Client: Which surface does this minibinder cover on its target, a DUF1850 domain-containing protein from an unclassified Ammoniphilus?

The target sequence is MKRSKLGIGAILILSLLFFFPHHKTEVSFQENIIYLSDEAFSIGWIHSVEKEEWLEFYERRGNQILLTKTQFKTYGAGVPSSGKSSLTEDGYVEVEINRKMDELRLVVSPRVKSTMHLNNHDLLLYEIVEPYNEVVIKPVSLPVYQYAIYLLKREGLS

The starting binder is SEFPERVRRVLEALDAGDDEKALRLFEEALKKIPPDEIDEQNISDVFFVIDDLELLQEFFRVVKKYLPEEQTEFFRTKFPPYLANV

Folding the sequences together gives this model.
């Protein structure tokens, strides 16, 4: 009797958790969607393999994303004397930006090898997105069951 | 907005090495499309493709011609080695 009432309560709680919304970073392009748990990421561009990457650093902040800073290597042009720029240990100029936006829209170019850097791996946008097509990156809130369905489909697609 | 499609054509011209066509298409896009319909990230997408300092400065001069000063100051902050003195 107590075991069946406790079992019913556990099933109800687990069911409610399936509908509980949680936050992901959505990357969409053409007819594809990728959900990422990463709260922070960067976008990089290179013109050639001998050139250093230009980086933009982003953080998910509720239903917005924040462009926190950029990093780049100077090519002989002067560095502005603004109070928001500094030099990294690697010799990159870092500029603090702190600009909020609802979403990031990128037109992907193979020439600059548009890349999204994540905690454990890179998402090579220039390899998965057809040239000059748009990638949209935004925070989303989705129920656990929708993320579970996504994971099952991803296993079938890989 | 039709700005992303115009940016696509500019990027195609830059990829083909036709800098004159790319600059002309870029100016036409900024001239025809109201500033409030222009996504600043799409302008950055163009700037990232340009690895020639003089050409980048020409593109920025076009931006300065058609966009409000607030938007142009954003690009100086984002691209200071190349645009600080333009």
């Amino acid at each position: 009797m107590k075991r069946s009432k406790l079992g019913i309560g556990a099933i109800l709680i687990l069911s409610l958790l399936f509908f509980f919304p949680h936050h992901k970073t959505e990357v969409s392009f053409q007819e594809n969607i990728i959900y990422l748990s990463d709260e922070a990421f960067s976008i990089g561009w290179i013109h050639s393999v001998e050139k250093e990457e230009w980086l933009e650093f982003y953080e998910r902040r509720g239903n917005q994303i924040l462009l926190t800073k950029t990093q780049f290597k100077t090519y002989g042009a002067g560095v502005p004397s603004s109070g928001k720029s500094s030099l990294t240990e690697d010799g990159y100029v870092e500029v603090e930006i702190n600009r909020k936006m609802d979403e990031l829209r990128l037109v992907v170019s193979p020439r600059v090898k548009s890349t999204m850097h994540l905690n454990n791996h890179d998402l090579l946008l220039y390899e998965i997105v057809e040239p000059y097509n748009e990638v949209v990156i935004k925070p989303v809130s989705l129920p656990v069951y929708q993320y579970a369905i996504y994971l099952l489909k991803r296993e079938g697609l890989s | 907005s039709e700005f992303p499609e115009r940016v696509r054509r500019v990027l195609e011209a830059l990829d083909a090495g036709d800098d004159e066509k790319a600059l002309r298409l870029f100016e036409e896009a900024l001239k025809k499309i109201p500033p409030d319909e222009i996504d600043e990230q799409n302008i950055s997408d163009v700037f990232f493709v340009i690895d020639d300092l003089e050409l980048l400065q020409e593109f920025f001069r076009v931006v300065k011609k058609y966009l409000p000063e607030e938007q142009t100051e954003f690009f100086r902050t984002k691209f200071p080695p190349y645009l600080a003195n333009v």

Consultant: Mostly strands, from the target's Trp45, Trp54 and Glu56 across to Val107 and Tyr132, plus helical Arg111 and Val112. All structures and outcomes here are computed, and none is confirmed by experiment. Swaps are in the binder, and the partners they touch belong to the target. Each variant is compared with the best design so far, the parent sequence.

Client: In the binder's first helix, Leu11 rests against Val107 and Tyr132, and Leu14's backbone hydrogen-bonds to Arg111. Is L11N+L14P predicted to bind worse?

Consultant: Yes, worse. No reliable pose emerges. Asparagine may suit that greasy patch poorly, and proline may break the helix, but the two effects cannot be separated.

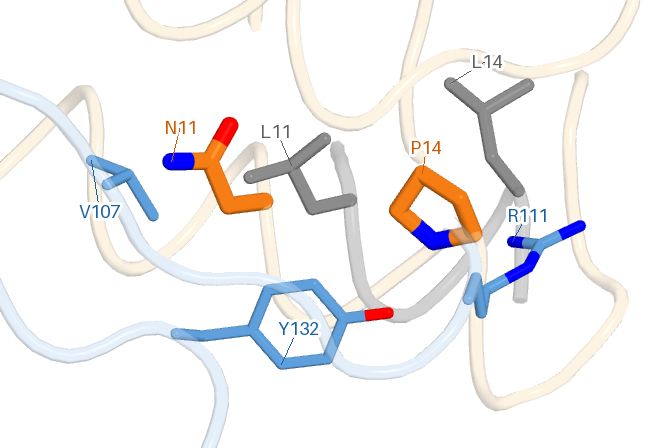
L11N+L14P near Val107, Arg111 and Tyr132, with old side chains gray, new ones orange and target residues blue. Only one of the repeated predictions is pictured each time, with dashes for its possible hydrogen bonds; the text follows the consensus of the predictions, so the two can differ.

Client: Asp39, in the third helix, only grazes Arg105. How would D39Y change predicted engagement?

Consultant: It strengthens engagement and enters the parent sequence. Tyrosine lies against Arg105, probably offering the arginine a broader surface. The binder's Pro81 also reaches Trp54.

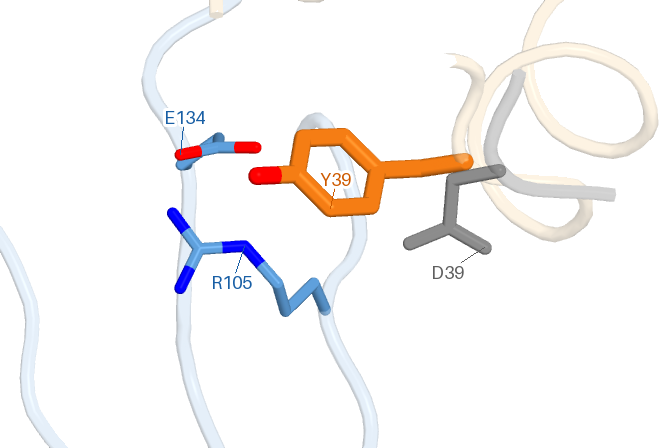
D39Y with the target's Arg105 and Glu134.

Client: Back at Leu11, beside Val107 and Tyr132, does L11I weaken or strengthen the modelled grip?

Consultant: Neither. Isoleucine keeps both contacts, which suggests that similar hydrophobic bulk serves equally well.

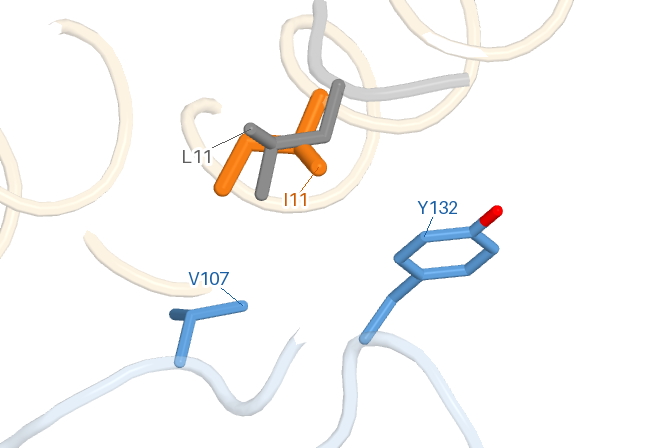
L11I with the target's Val107 and Tyr132.

Client: Neighboring Glu12 leans on Tyr132. True or false: E12R would favor predicted binding.

Consultant: False; it is essentially unaffected. Arginine leans on the same ring, so the contact seems indifferent to charge.

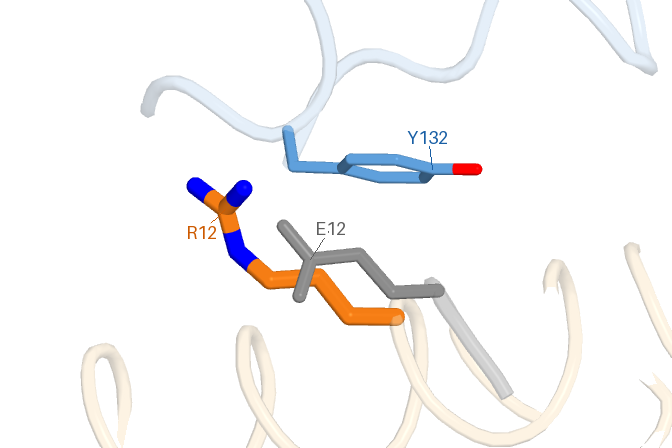
E12R with the target's Tyr132.

Client: Leu14 now just brushes Arg111. How does L14V compare with the parent sequence in predicted affinity?

Consultant: It matches closely. Valine's contact is equally faint, so this side chain probably contributes little.

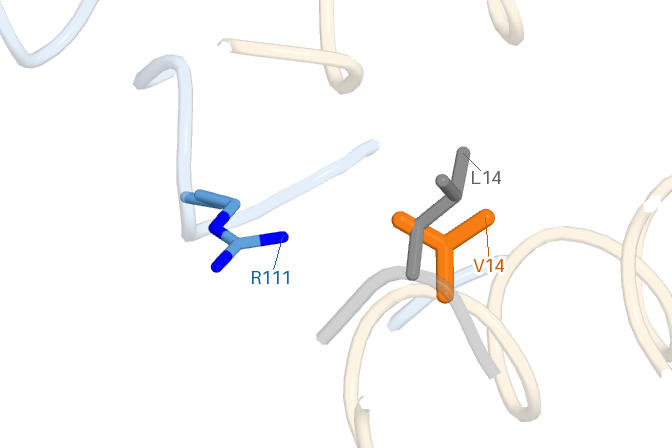
L14V with the target's Arg111.

Client: Phe48, in the third helix, sits against Trp45 and Trp54, and Phe74, in the fifth, against Arg99. Is F48K+F74R expected to bind worse?

Consultant: No, about equally. Lys48 keeps Trp45, loses Trp54 and forms a salt bridge with Glu56. Arg74 puts a like charge beside Arg99, which loses its bridge to the binder's Glu40. Gains and losses may cancel.

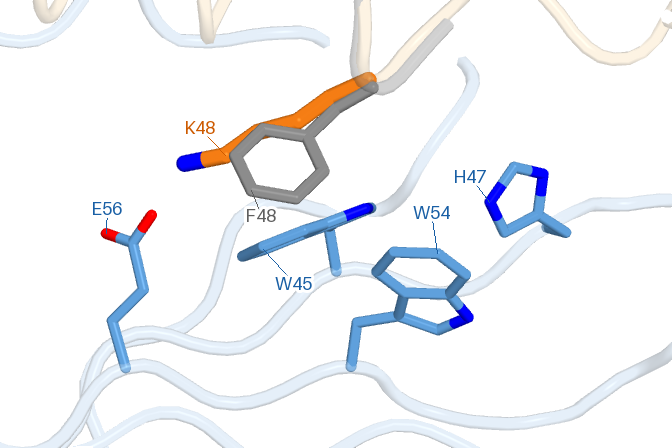
F48K with the target's Trp45, His47, Trp54 and Glu56.

Client: Asp51, in a loop, hardly reaches His47. What would D51S do to computed engagement?

Consultant: It leaves engagement about unchanged. Serine settles against Ser48, apparently trading one minor contact for another.

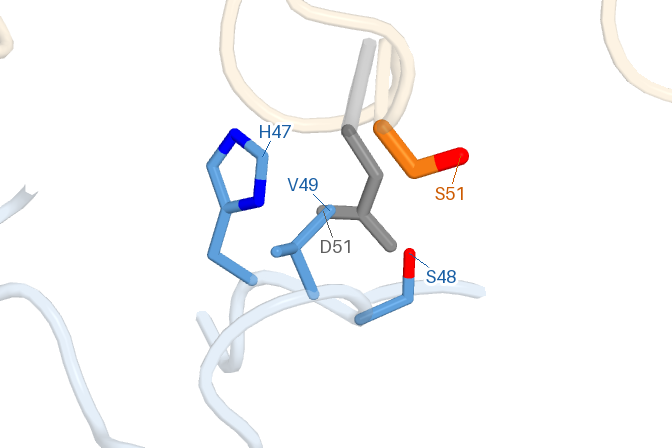
D51S with the target's His47, Ser48 and Val49.

Client: Glu40, in the third helix, forms a salt bridge with Arg99. Does E40D loosen or tighten the predicted grip?

Consultant: Neither. The shorter acid keeps the bridge, so either length seems adequate. The binder's Phe48 gains contacts with His47 and Ser48 while its Pro81 leaves Trp54, with no net benefit.

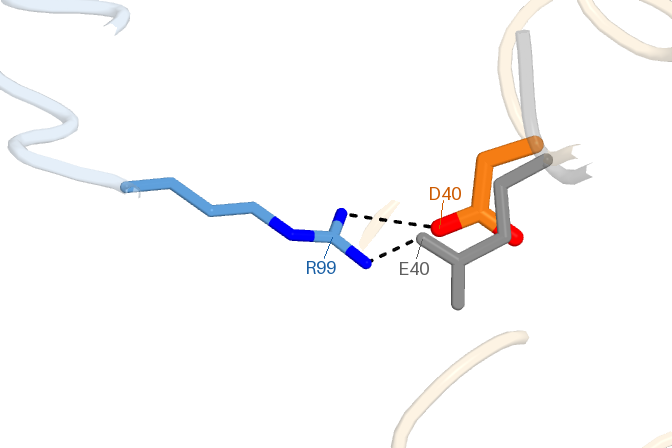
E40D with the target's Arg99.

Client: Take that swap at the Arg99 bridge again, and add one at Phe79, a loop residue touching Trp54. True or false: E40D+F79Y would favor modelled binding.

Consultant: False; it stays about level. The bridge and the ring contact both persist, and the added hydroxyl appears to contribute little.

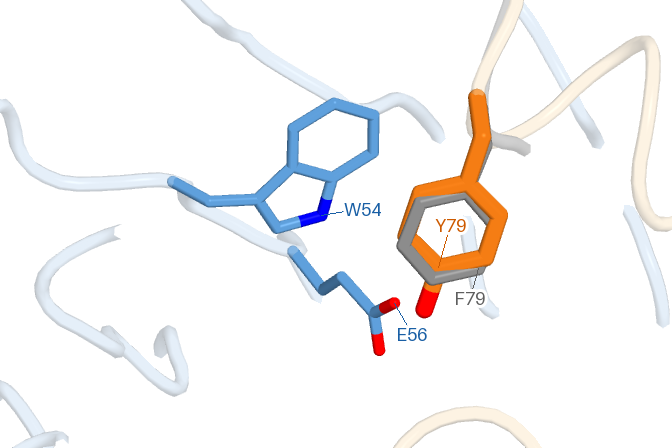
F79Y with the target's Trp54 and Glu56.

Client: Glu37, early in the third helix, has no lasting partner, while Phe79 meets Trp54. How does E37P+F79I compare in predicted affinity?

Consultant: It outperforms the parent sequence, and both swaps carry forward. Pro37 skims Arg99 and Lys100, and Ile79 only skims Trp54. The binder's Ile38 gains Glu103 and its Gln41 hydrogen-bonds to Glu56 and Tyr58, while its Tyr39 leaves Arg105 and its Asp45 loses Leu106 and a bond to Val107. The helix may sit more favorably, but neither swap can be credited alone.

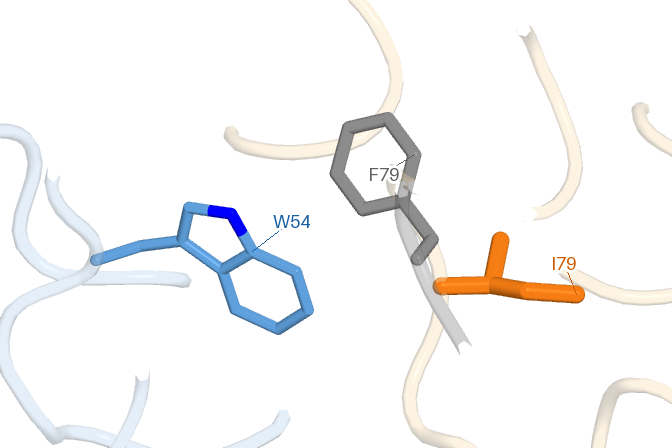
F79I with the target's Trp54.

Client: Lys78, in the fifth helix, bridges to Glu56 and bonds to His47 through its backbone. Is K78I predicted to bind worse?

Consultant: Yes, far worse. Isoleucine touches Trp54 and makes backbone bonds to His47 and Tyr75, but the salt bridge goes, as do the bonds from the binder's Gln41 to Glu56 and Tyr58. A hydrophobic side chain likely leaves Glu56 short of polar partners.

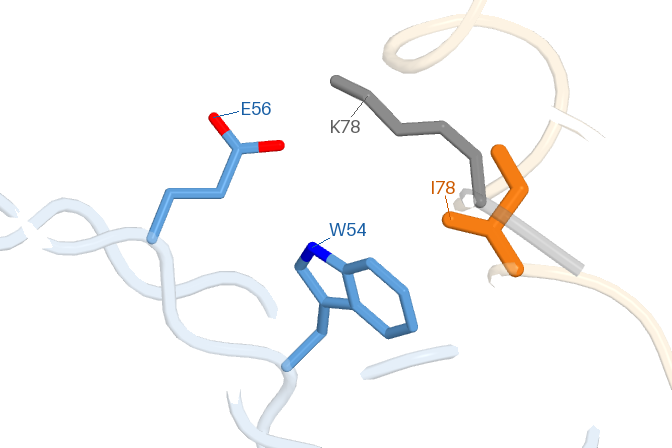
K78I with the target's Trp54 and Glu56.

Client: Pro4, early in the first helix, lies against Glu134. How would P4K change modelled engagement?

Consultant: It strengthens engagement greatly and joins the parent sequence. Lysine touches the same glutamate, so the contacts alone don't explain the gain. Opposite charges may help, though no salt bridge appears here.

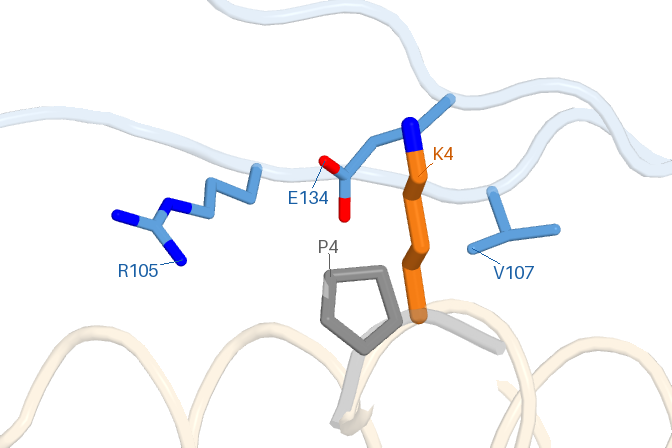
P4K with the target's Arg105, Val107 and Glu134.

Client: Lys4 meets Glu134, and Ile38, in the third helix, meets Glu103 and Arg105. Does K4A+I38S weaken or strengthen the expected grip?

Consultant: Weakens it. Both smaller residues keep their partners, and the binder's Ser1 gains hydrogen bonds to Glu134, while its Gln41 loses Met101. The lost charge, the lost bulk or both could be responsible.

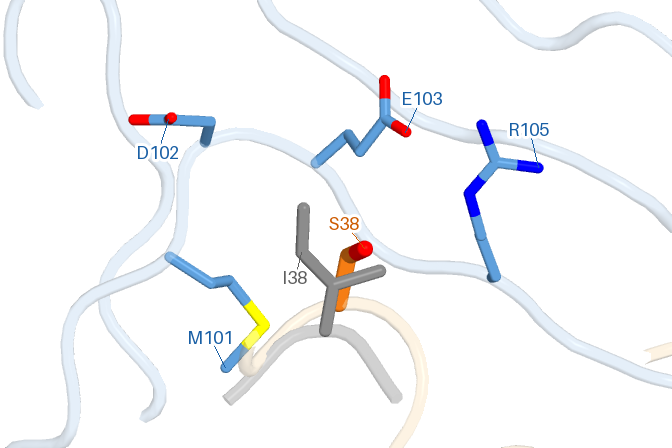
I38S with the target's Met101, Asp102, Glu103 and Arg105.

Client: Arg8, in the first helix, rests on Tyr132. True or false: R8T would favor predicted binding.

Consultant: False; it strongly disfavors it. Threonine still touches Tyr132, and the binder's Asn42 loses Arg105. A short, branched side chain probably covers the ring less well than arginine and may also suit the helix less.

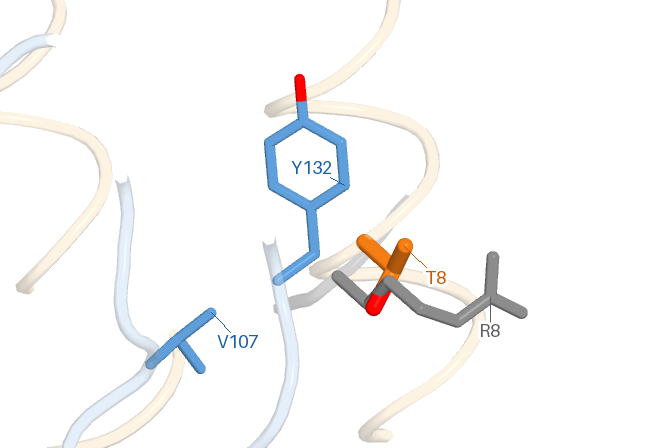
R8T with the target's Val107 and Tyr132.

Client: Ile38 touches Glu103 and Arg105, and Phe74 now nestles among Leu67, Ile97 and Arg99. How does I38S+F74V compare in computed affinity?

Consultant: It falls far short. Ser38 has no stable partner, Val74 keeps only Arg99, and the binder shifts, its first helix losing contacts with Glu134, Val107 and Tyr132. Shrinking two supports together may unseat it, though neither swap is tested alone.

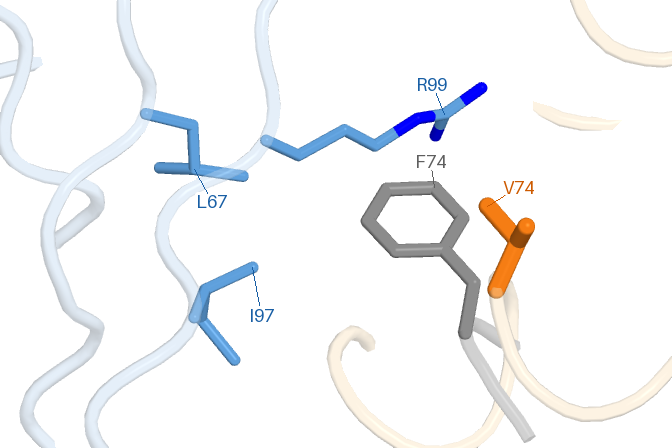
F74V with the target's Leu67, Ile97 and Arg99.

Client: Val49, in the third helix, fits against Arg111 and Val112, with backbone bonds to Ser48 and Arg111. Is V49H predicted to bind worse?

Consultant: Yes, much worse. Histidine keeps Arg111 and Val112 and adds a hydrogen bond to Ser109, but loses the Ser48 bond. The binder's Val7 leaves Val107, and its Gln41 loses Glu56 and Tyr58. The larger polar ring probably crowds a spot suited to valine.

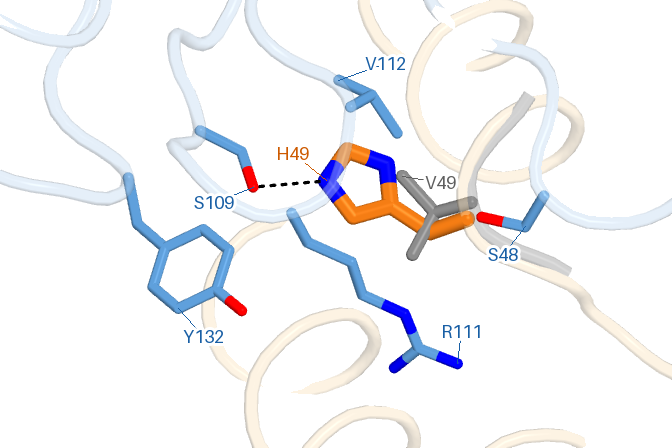
V49H with the target's Ser48, Ser109, Arg111, Val112 and Tyr132.

Client: Which design is best overall?

Consultant: The one carrying P4K+E37P+D39Y+F79I. It is predicted to bind far better than the start, with a confidently modelled interface.

Its sequence is SEFKERVRRVLEALDAGDDEKALRLFEEALKKIPPDPIYEQNISDVFFVIDDLELLQEFFRVVKKYLPEEQTEFFRTKIPPYLANV

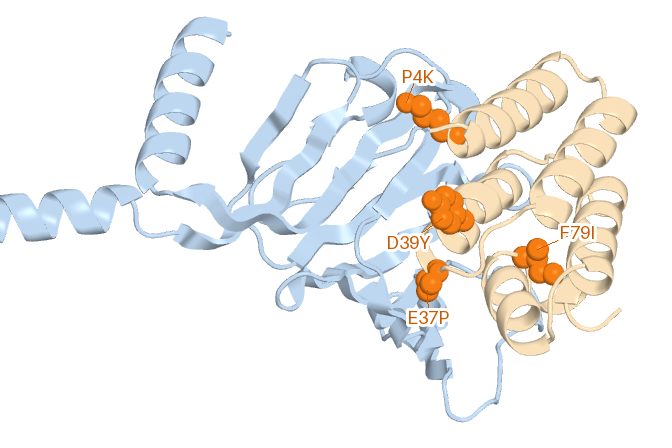
The final complex, with the target pale blue, the binder pale orange and side chains that differ from the start as orange spheres.

Client: What does this target want from a binder?

Consultant: Along the binder's first helix, the predictions favor lysine at 4 beside Glu134, arginine at 8 on Tyr132, and leucine or isoleucine at 11 over Val107. In the middle, they favor compact valine at 49 against Val112 and polar partners for Glu56, supplied by the binder's Lys78 and Gln41. Tyrosine at 39 helps when introduced, although its Arg105 contact does not last, and Pro37 and Ile79 are supported only as a pair. Bulk at 38 and 74 looks worth keeping, also on paired evidence.

Binder positions 12, 14 and 51 tolerate the single swaps tried, and either acid at 40 pairs with Arg99. The predictions argue against threonine at 8, histidine at 49, isoleucine at 78, and asparagine at 11 combined with proline at 14. New contacts seem to be worth little when they cost the polar network around the target's Glu56.